An exposed β-strand poses an awkward chemical problem: its backbone offers hydrogen bonds, but water already satisfies them, so a partner has to repay the cost of displacing that water. The target here is a histidine kinase/HSP90-like ATPase domain-containing protein from Streptomyces, and its strand carries small residues flanked by charged ones. Every structure and outcome described here is a model's prediction, with no experiment behind it.

Target sequence: MRIAAPLKARDARAEVSRLLAGVAGERCVNDALLVVSELISNADRHGGGLREFAAGVEDGHLWLEVADHSEVLPESAAHDPLVPGGFGWSLVRRLSAEARIRPWTAGDGPGKTIVVSLRLE

Starting minibinder, 67 residues: MKKKKKRHFVVYVFKGGKGVSVEATFRNKKELEKFLKELKKEKDLSKEEIERFIKMFKRMFEYSSLQ

A model of the two together, with the target as the first chain:
């Protein structure tokens, strides 16, 4: 079971929407799509591009993992009130049941992995 | 009667702005290991891509098990 395609925020949103179909209410789906959009936009605009994207549904939770090429933490980069459209880390944390950041350690340069979960309703 | 848990993951790995994705559904660790065994046989993926996918699926399964 395999799909080969470029991934943009629109594509990631579509994939998460399919994962949640029949599993979560409309508000929960909308929240998940906002989080996905912020994570992908951060990787593209500030993180030097995506390394990995993962989404999964288990036991009432949606799990998201986004890896990019930047060691810059979301709080360091995104909280300038004079920069519209910056990374919405506070939005991600507000909508998520859990949000974690790990350094990239696979040995091919700097980066980070952001892992979030959202409770499905 | 309660519905059995079902774990569904979509994983993308990117190189040079191009992505390759794998989607899988499994309910337990036994099904995960069976899926990973089949993934290792995939001709359309490089050895590097297969190893990245294996690590990601194991990680995602572990996250969901902590809930």
């Amino acid at each position: 079971m395999r799909i080969a395609a470029p991934l943009k925020a629109r594509d990631a949103r579509a994939e998460v929407s399919r994962l949640l179909a029949g599993v979560a209410g409309e508000r929960c789906v909308n929240d998940a799509l906002l989080v996905v959009s912020e994570l992908i936009s951060n990787a593209d605009r500030h993180g030097g591009g995506l390394r990995e994207f993962a989404a999964g549904v288990e036991d009432g939770h949606l799990w998201l993992e986004v890896a990019d090429h930047s060691e810059v933490l979301p709080e360091s980069a995104a909280h300038d009130p004079l920069v519209p459209g910056g990374f919405g880390w506070s939005l991600v944390r507000r909508l998520s049941a859990e949000a974690r950041i790990r350094p990239w350690t696979a040995g091919d340069g700097p980066g980070k992995t952001i892992v979030v979960s959202l409770r499905l309703e | 009667m309660k519905k059995k848990k079902k774990r569904h993951f979509v994983v993308y790995v990117f190189k040079g702005g191009k992505g390759v994705s794998v989607e899988a559904t499994f309910r337990n660790k036994k099904e995960l290991e069976k899926f990973l065994k089949e993934l290792k046989k995939e001709k359309d993926l490089s050895k590097e891509e297969i190893e990245r996918f294996i690590k990601m699926f194991k990680r995602m399964f572990e996250y969901s098990s902590l809930q």

At the start, the binder's first strand pairs with the target through backbone hydrogen bonds from binder H8, V10, Y12 and F14 to target V57, A55, F53 and R51, respectively. The binder's second helix lies over target E52, A54, W63 and E65. Edited positions always belong to the binder, and the starting design is the current lead until a variant outranks it.

Round 1. Swapped into the current lead, F9→I and Y12→E severely impair predicted binding. Both sit on the first strand, where F9 rests against target G56 and Y12 touches target L7, E15 and F53. The variant cannot be placed reliably. A carboxylate among nonpolar groups and beside another glutamate is a plausible liability, though the two edits are not separated.

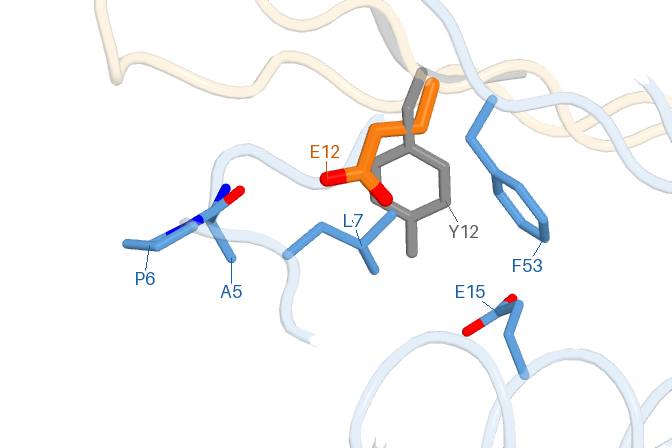
Y12→E laid onto the earlier pose, with the old side chain gray, the new one orange and target residues, including L7, E15 and F53, blue. Throughout, dashed lines are the polar contacts of just the one model drawn; some don't hold up in repeat predictions, and the text doesn't count them.

Round 2. V13→W is expected to leave the binder about as potent as the current lead. This first-strand valine only grazes target R51, whereas tryptophan lies against target R51 and E52. Binder Q67 meanwhile loses contact with target H61. The added surface brings no evident net gain, and valine stays.

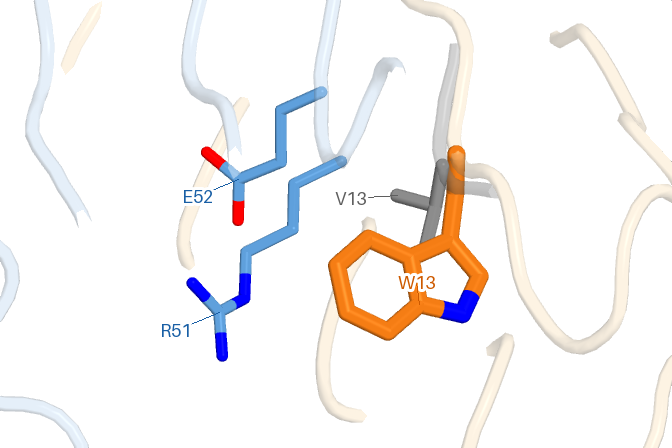
V13→W beside target R51 and E52.

Round 3 tries Y12→F with E23→I; binding drops, per the model. Phenylalanine keeps the ring that meets target L7, E15 and F53 but lacks the hydroxyl. Isoleucine removes a second-strand negative charge near target E15, which looks helpful on paper. No dependable pose emerges, so the cause stays open and neither edit is kept.

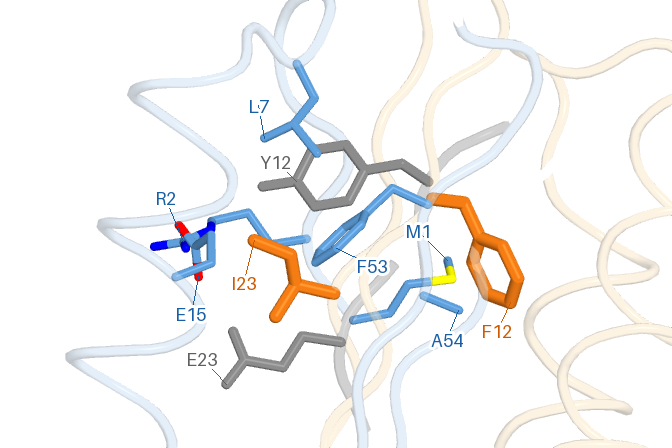
Y12→F and E23→I with target L7, E15 and F53.

Round 4. For S21→M with S64→T, the computed binding verdict is strongly favorable. On the second strand, serine merely brushes target R2, I3 and A4, while methionine makes a backbone hydrogen bond with target A4 and reaches target L7. On the second helix, threonine retains the contact with target E58 and adds target W63. Binder Y63 also gains a hydrogen bond to target E65. Extra nonpolar surface at both ends of the interface may explain the gain, with the credit undivided. This variant becomes the current lead.

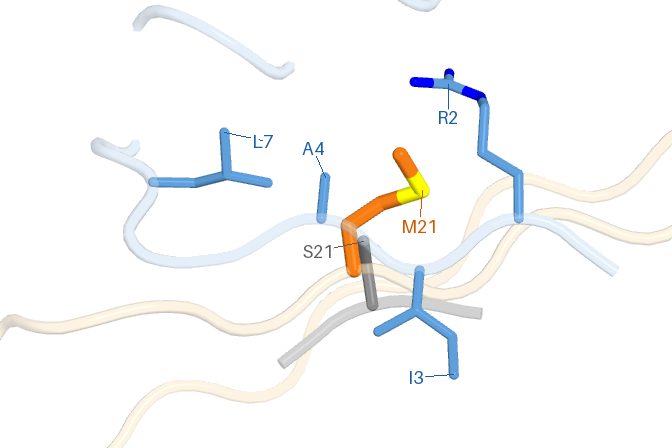
S21→M near target R2, I3, A4 and L7.

Round 5. Swapping in F9→W and M56→K is predicted to give a much weaker binder. Tryptophan extends from target G56 to A55 and W63. On the second helix, methionine lies against target E52 and F53, whereas lysine forms salt bridges with target E52 and E65 but approaches target R102. Binder R59 loses its own bridge to target E52, suggesting that lysine competes for an acid already in use. The bulky indole may also contribute. Both edits are discarded.

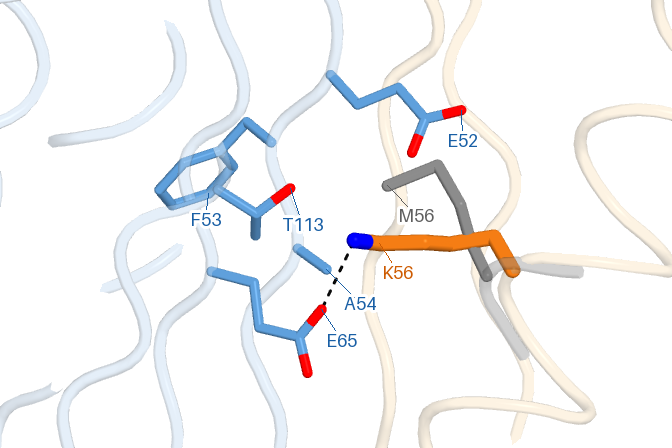
M56→K among target E52, F53 and E65.

Round 6. V20→G greatly weakens modelled binding. The second-strand valine leans on target A5, while glycine scarcely reaches target A4. New contacts appear elsewhere, but binder V10 loses target E15, and binder Y12 loses target D11 and A12. Glycine is flexible and a poor strand former, so it may loosen the binder's sheet. Valine stays.

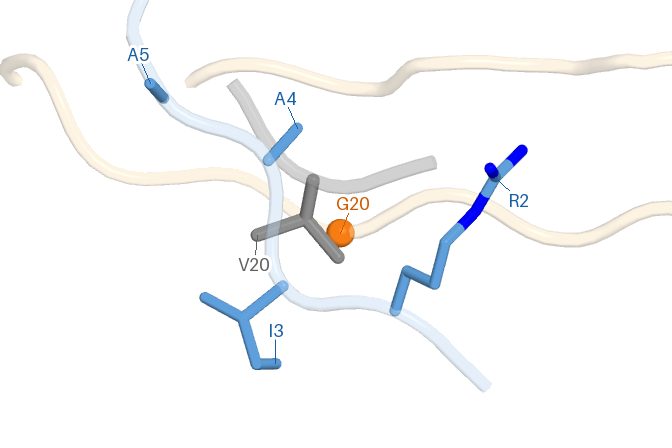
V20→G beside target A4 and A5.

Round 7. Introduced into the current lead, V10→D and R59→V sharply impair predicted binding. V10 pairs with the backbone of target A55 and touches target E15, while R59, on the second helix, bridges target E52 and E65. The model settles on no clear arrangement for the variant. Either placing an acid beside target E15 or removing the salt bridges could be responsible, and neither edit carries forward.

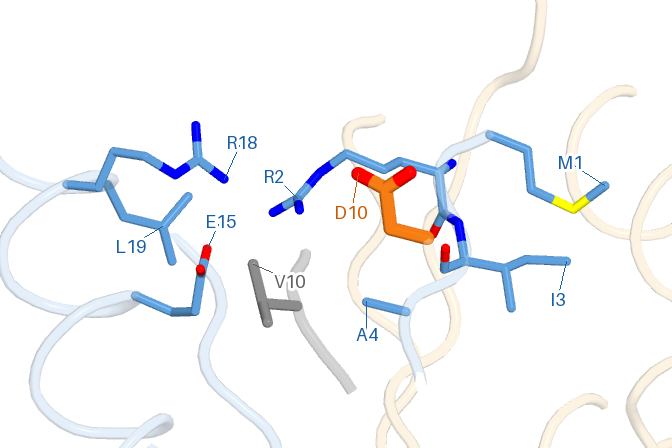
V10→D laid onto the earlier pose, near target E15, R18 and L19.

Round 8. E42→R is expected to render the binder more potent than the current lead. This loop glutamate touches target I3, yet arginine has no lasting target contact. Binder Y12 trades target D11 and A12 for contact with target I3 and a hydrogen bond to target E15, and binder F14 shifts from target A9 to L7. The benefit seems indirect, since the arginine's own contacts do not explain it. E42→R joins the current lead.

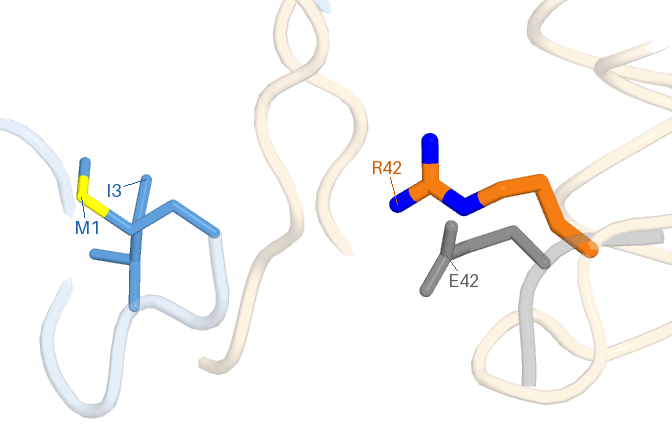
E42→R with target M1 and I3.

Round 9 tries F14→Y; computed binding falls. Phenylalanine, on the first strand, nestles against target L7, L50 and R51. Tyrosine keeps these contacts and the backbone pairing, adding target P6 and a hydrogen bond to the backbone of target L7. The contacts alone do not account for the decline, and the edit is dropped.

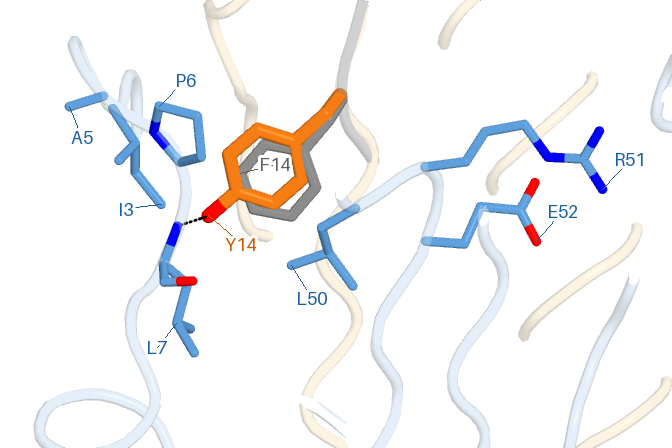
F14→Y among target P6, L7, L50 and R51.

Round 10. For E49→F, the predicted binding verdict is roughly neutral. The second-helix glutamate forms a salt bridge with target R2, while phenylalanine finds no stable partner, and contacts around binder Y12 and F14 rearrange. The bridge may be worth little, as is common when water competes for both charges. The current lead stands.

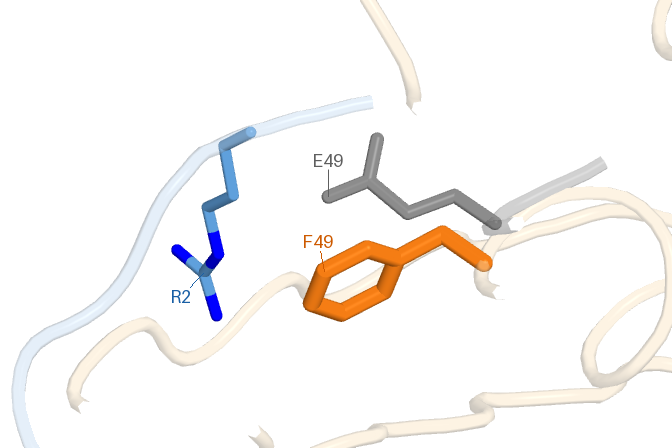
E49→F with target R2.

Round 11. Swapping in F9→L, K18→Y, E23→Q and T64→V leaves a far weaker binder in the model. In the current lead, F9 covers target G56, second-strand K18 skims target I3 and A4, E23 bridges target R18, and T64 touches target E58 and W63. With no trustworthy pose and four simultaneous edits, the loss cannot be assigned. All are set aside.

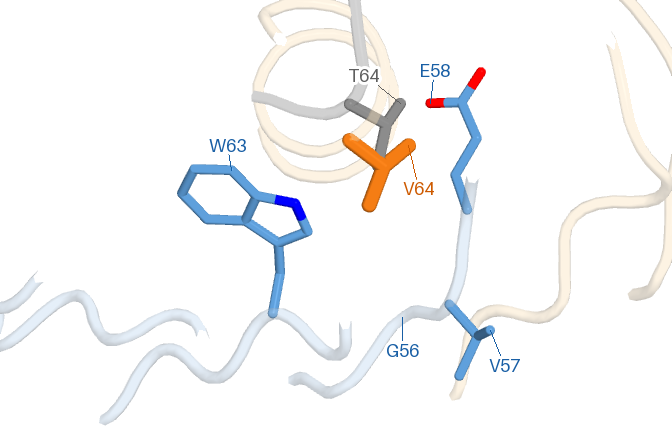
T64→V near target E58 and W63.

Round 12. V10→H with V20→D drastically weakens predicted binding. V10 sits against target E15 and L19, and V20 now lies along target R2. The variant's position is uncertain. Both edits replace a β-branched, strand-favoring side chain with a polar one, which could cost both packing and sheet stability. Both valines stay.

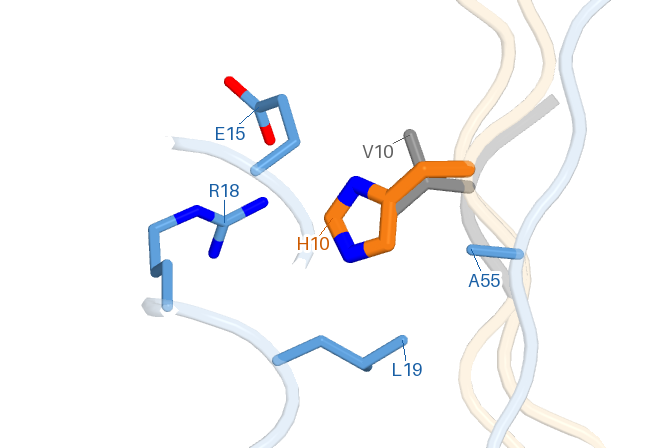
V10→H with target E15, R18, L19 and A55.

Round 13. Placed alone in the current lead, V10→E severely impairs computed binding and is rejected. No reliable complex remains to show valine's former contacts with target E15, L19 and A55. This round isolates position 10 and agrees with the aspartate and histidine variants: the spot against the target helix appears to prefer a compact nonpolar group.

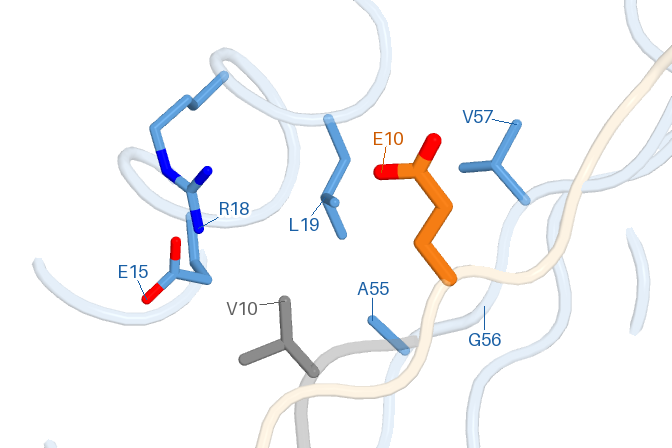
V10→E laid onto the earlier pose, beside target E15, L19 and A55.

Round 14. V13→L, G17→I, E49→K and M60→F are expected to make the binder far less potent. Leucine gains contact with target E52, the loop isoleucine pairs with the backbone of target A9, and lysine gives up the bridge to target R2. On the second helix, M60 covers target A54, A55 and W63, and phenylalanine spreads further to target G56, L64 and E65. However, binder Y12 loses target I3 and its hydrogen bond to target E15. Added bulk may displace existing contacts, but no single edit can be blamed. None is kept.

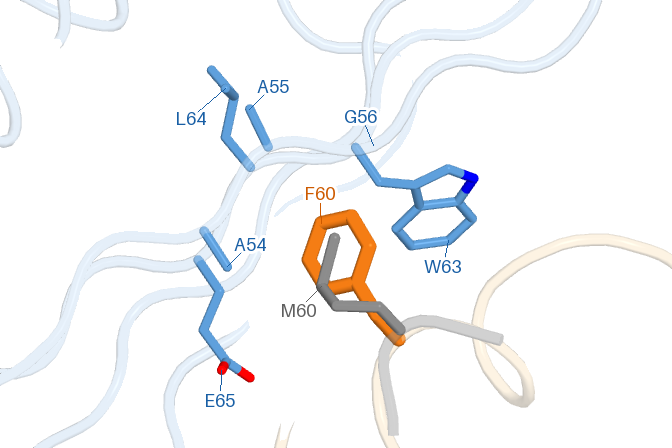
M60→F over target A54, A55, W63 and E65.

Round 15 tries F14→E, F26→L, N28→S and K40→R; binding rises, per the model. At position 14, glutamate gives up the ring's packing with target L7, L50 and R51, meets target A5 and P6, and hydrogen-bonds to the backbone of target L7. Strand pairing with target R51 survives. Binder Y12 moves from target E15 toward L50 and the L7 backbone. The other edits, in the second strand, a loop and the first helix, make no persistent target contact, though they could act through the fold. All four enter the current lead.

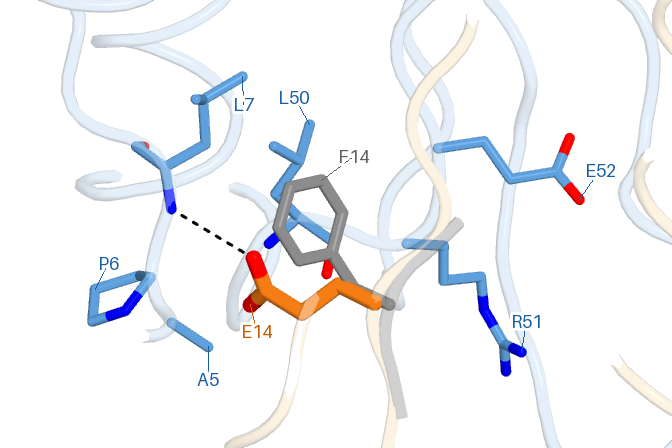
F14→E beside target A5, P6, L7 and R51.

Round 16. For K6→R, K15→V, D44→R and Y63→Q, the modelled binding verdict is unfavorable. Contacts at loop positions 6 and 44 are unchanged, but first-strand K15 loses its salt bridge to target D108. Y63, on the second helix, lies against target W63, E65 and V115 and hydrogen-bonds to target E65 and R102. Glutamine retains only target W63 and bonds to target R100. The missing ring and bridge are both plausible causes, and the current lead stands.

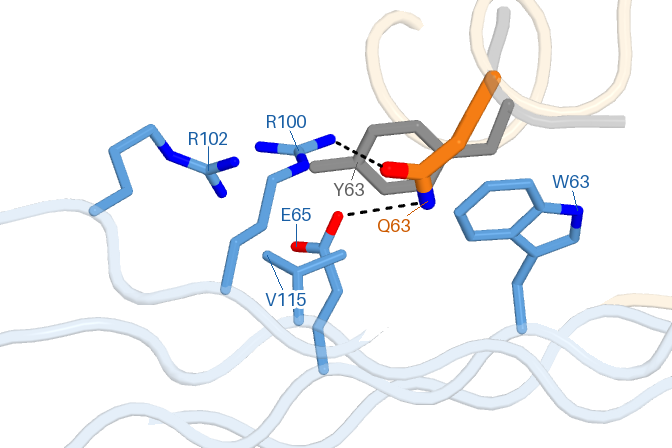
Y63→Q among target W63, E65, R100, R102 and V115.

Round 17. Swapping in Y12→E and M21→A is predicted to leave a much weaker binder. Y12 now contacts target I3, L7, L50 and F53, while M21 touches target I3 and E15. The variant has no well-defined placement. As in round 1, an acid replaces an aromatic ring in nonpolar surroundings, and shortening the methionine probably strips away more packing. Neither edit is retained.

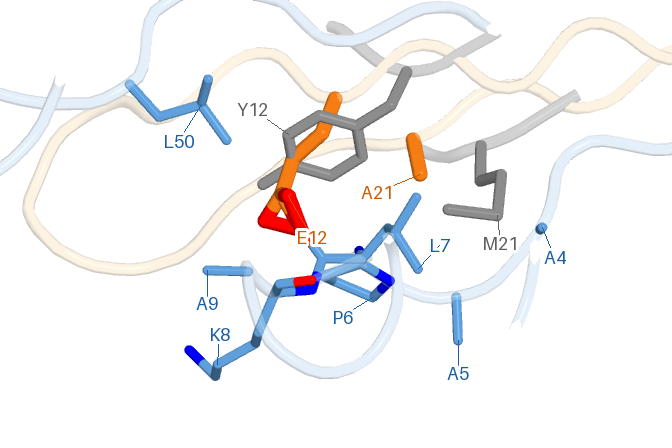
Y12→E and M21→A near target A4, L7 and L50.

Round 18. E49→D has essentially no effect on predicted binding. The shorter acid no longer holds target R2, and binder E14 loses its contacts with target A5 and L7. Together with E49→F, this suggests that the salt bridge is dispensable. Glutamate stays.

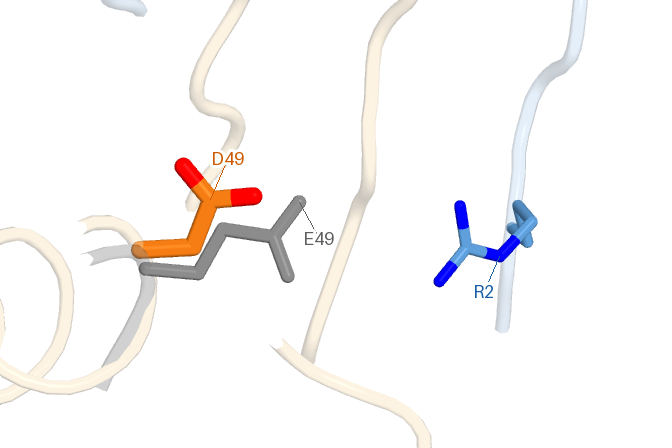
E49→D with target R2.

Round 19. Swapped into the current lead, G19→Y and Y63→E greatly impair computed binding. Second-strand G19 pairs with the backbone of target I3, whereas tyrosine pairs with target A4 and occupies target P6, L7 and L50. Binder Y12 loses target L50 and its bond to the L7 backbone, perhaps crowded out. Glutamate at 63 keeps target W63 and bridges target R100 but forfeits target E65, R102 and V115. Either edit could be costly, and both are dropped.

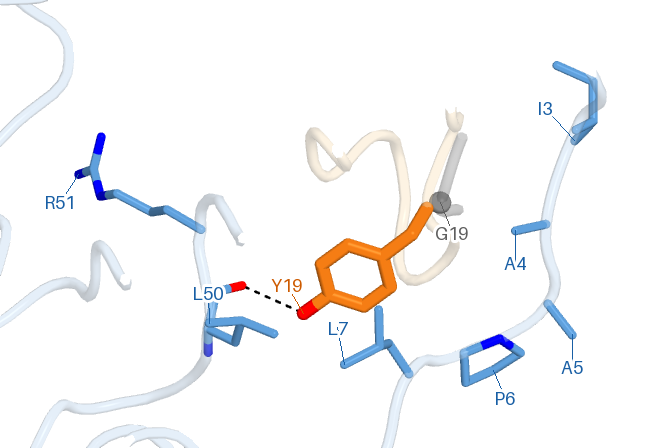
G19→Y among target I3, A4, P6, L7 and L50.

The best design is the lead from round 15, carrying F14→E, S21→M, F26→L, N28→S, K40→R, E42→R and S64→T. It is predicted to bind far better than the start, and its interface is modelled with confidence.

Final sequence: MKKKKKRHFVVYVEKGGKGVMVEATLRSKKELEKFLKELRKRKDLSKEEIERFIKMFKRMFEYTSLQ

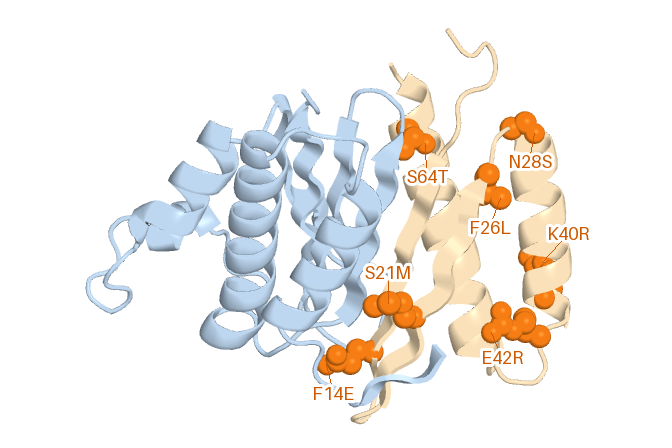
The final complex, with the target pale blue, the binder pale orange and side chains that differ from the start shown as orange spheres.

The predictions favor a binder that pairs backbones in two places: binder positions 8, 10, 12 and 14 along target R51 to V57, and binder 19 and 21 with target I3 and M1. The clearest side-chain preferences are for valine at binder 10 and 20. Evidence from combined edits supports binder F9 over target G56, Y12 in the nonpolar patch around target L7 and F53, and M21 together with T64. On the binder helix, it supports methionines at 56 and 60, R59 between target E52 and E65, and Y63 beside target W63. Binder position 14 accepts glutamate, at least with its accompanying edits, while 13 and 49 tolerate some variation.

The predictions disfavor a charged or polar group at binder 10, glycine at 20 and tyrosine at 14, and, less certainly, acids at 12 or 63, lysine at 56 and extra bulk at 19 or 60. Above all, they favor preserving the strand pairing and the nonpolar packing around it over simply adding contacts.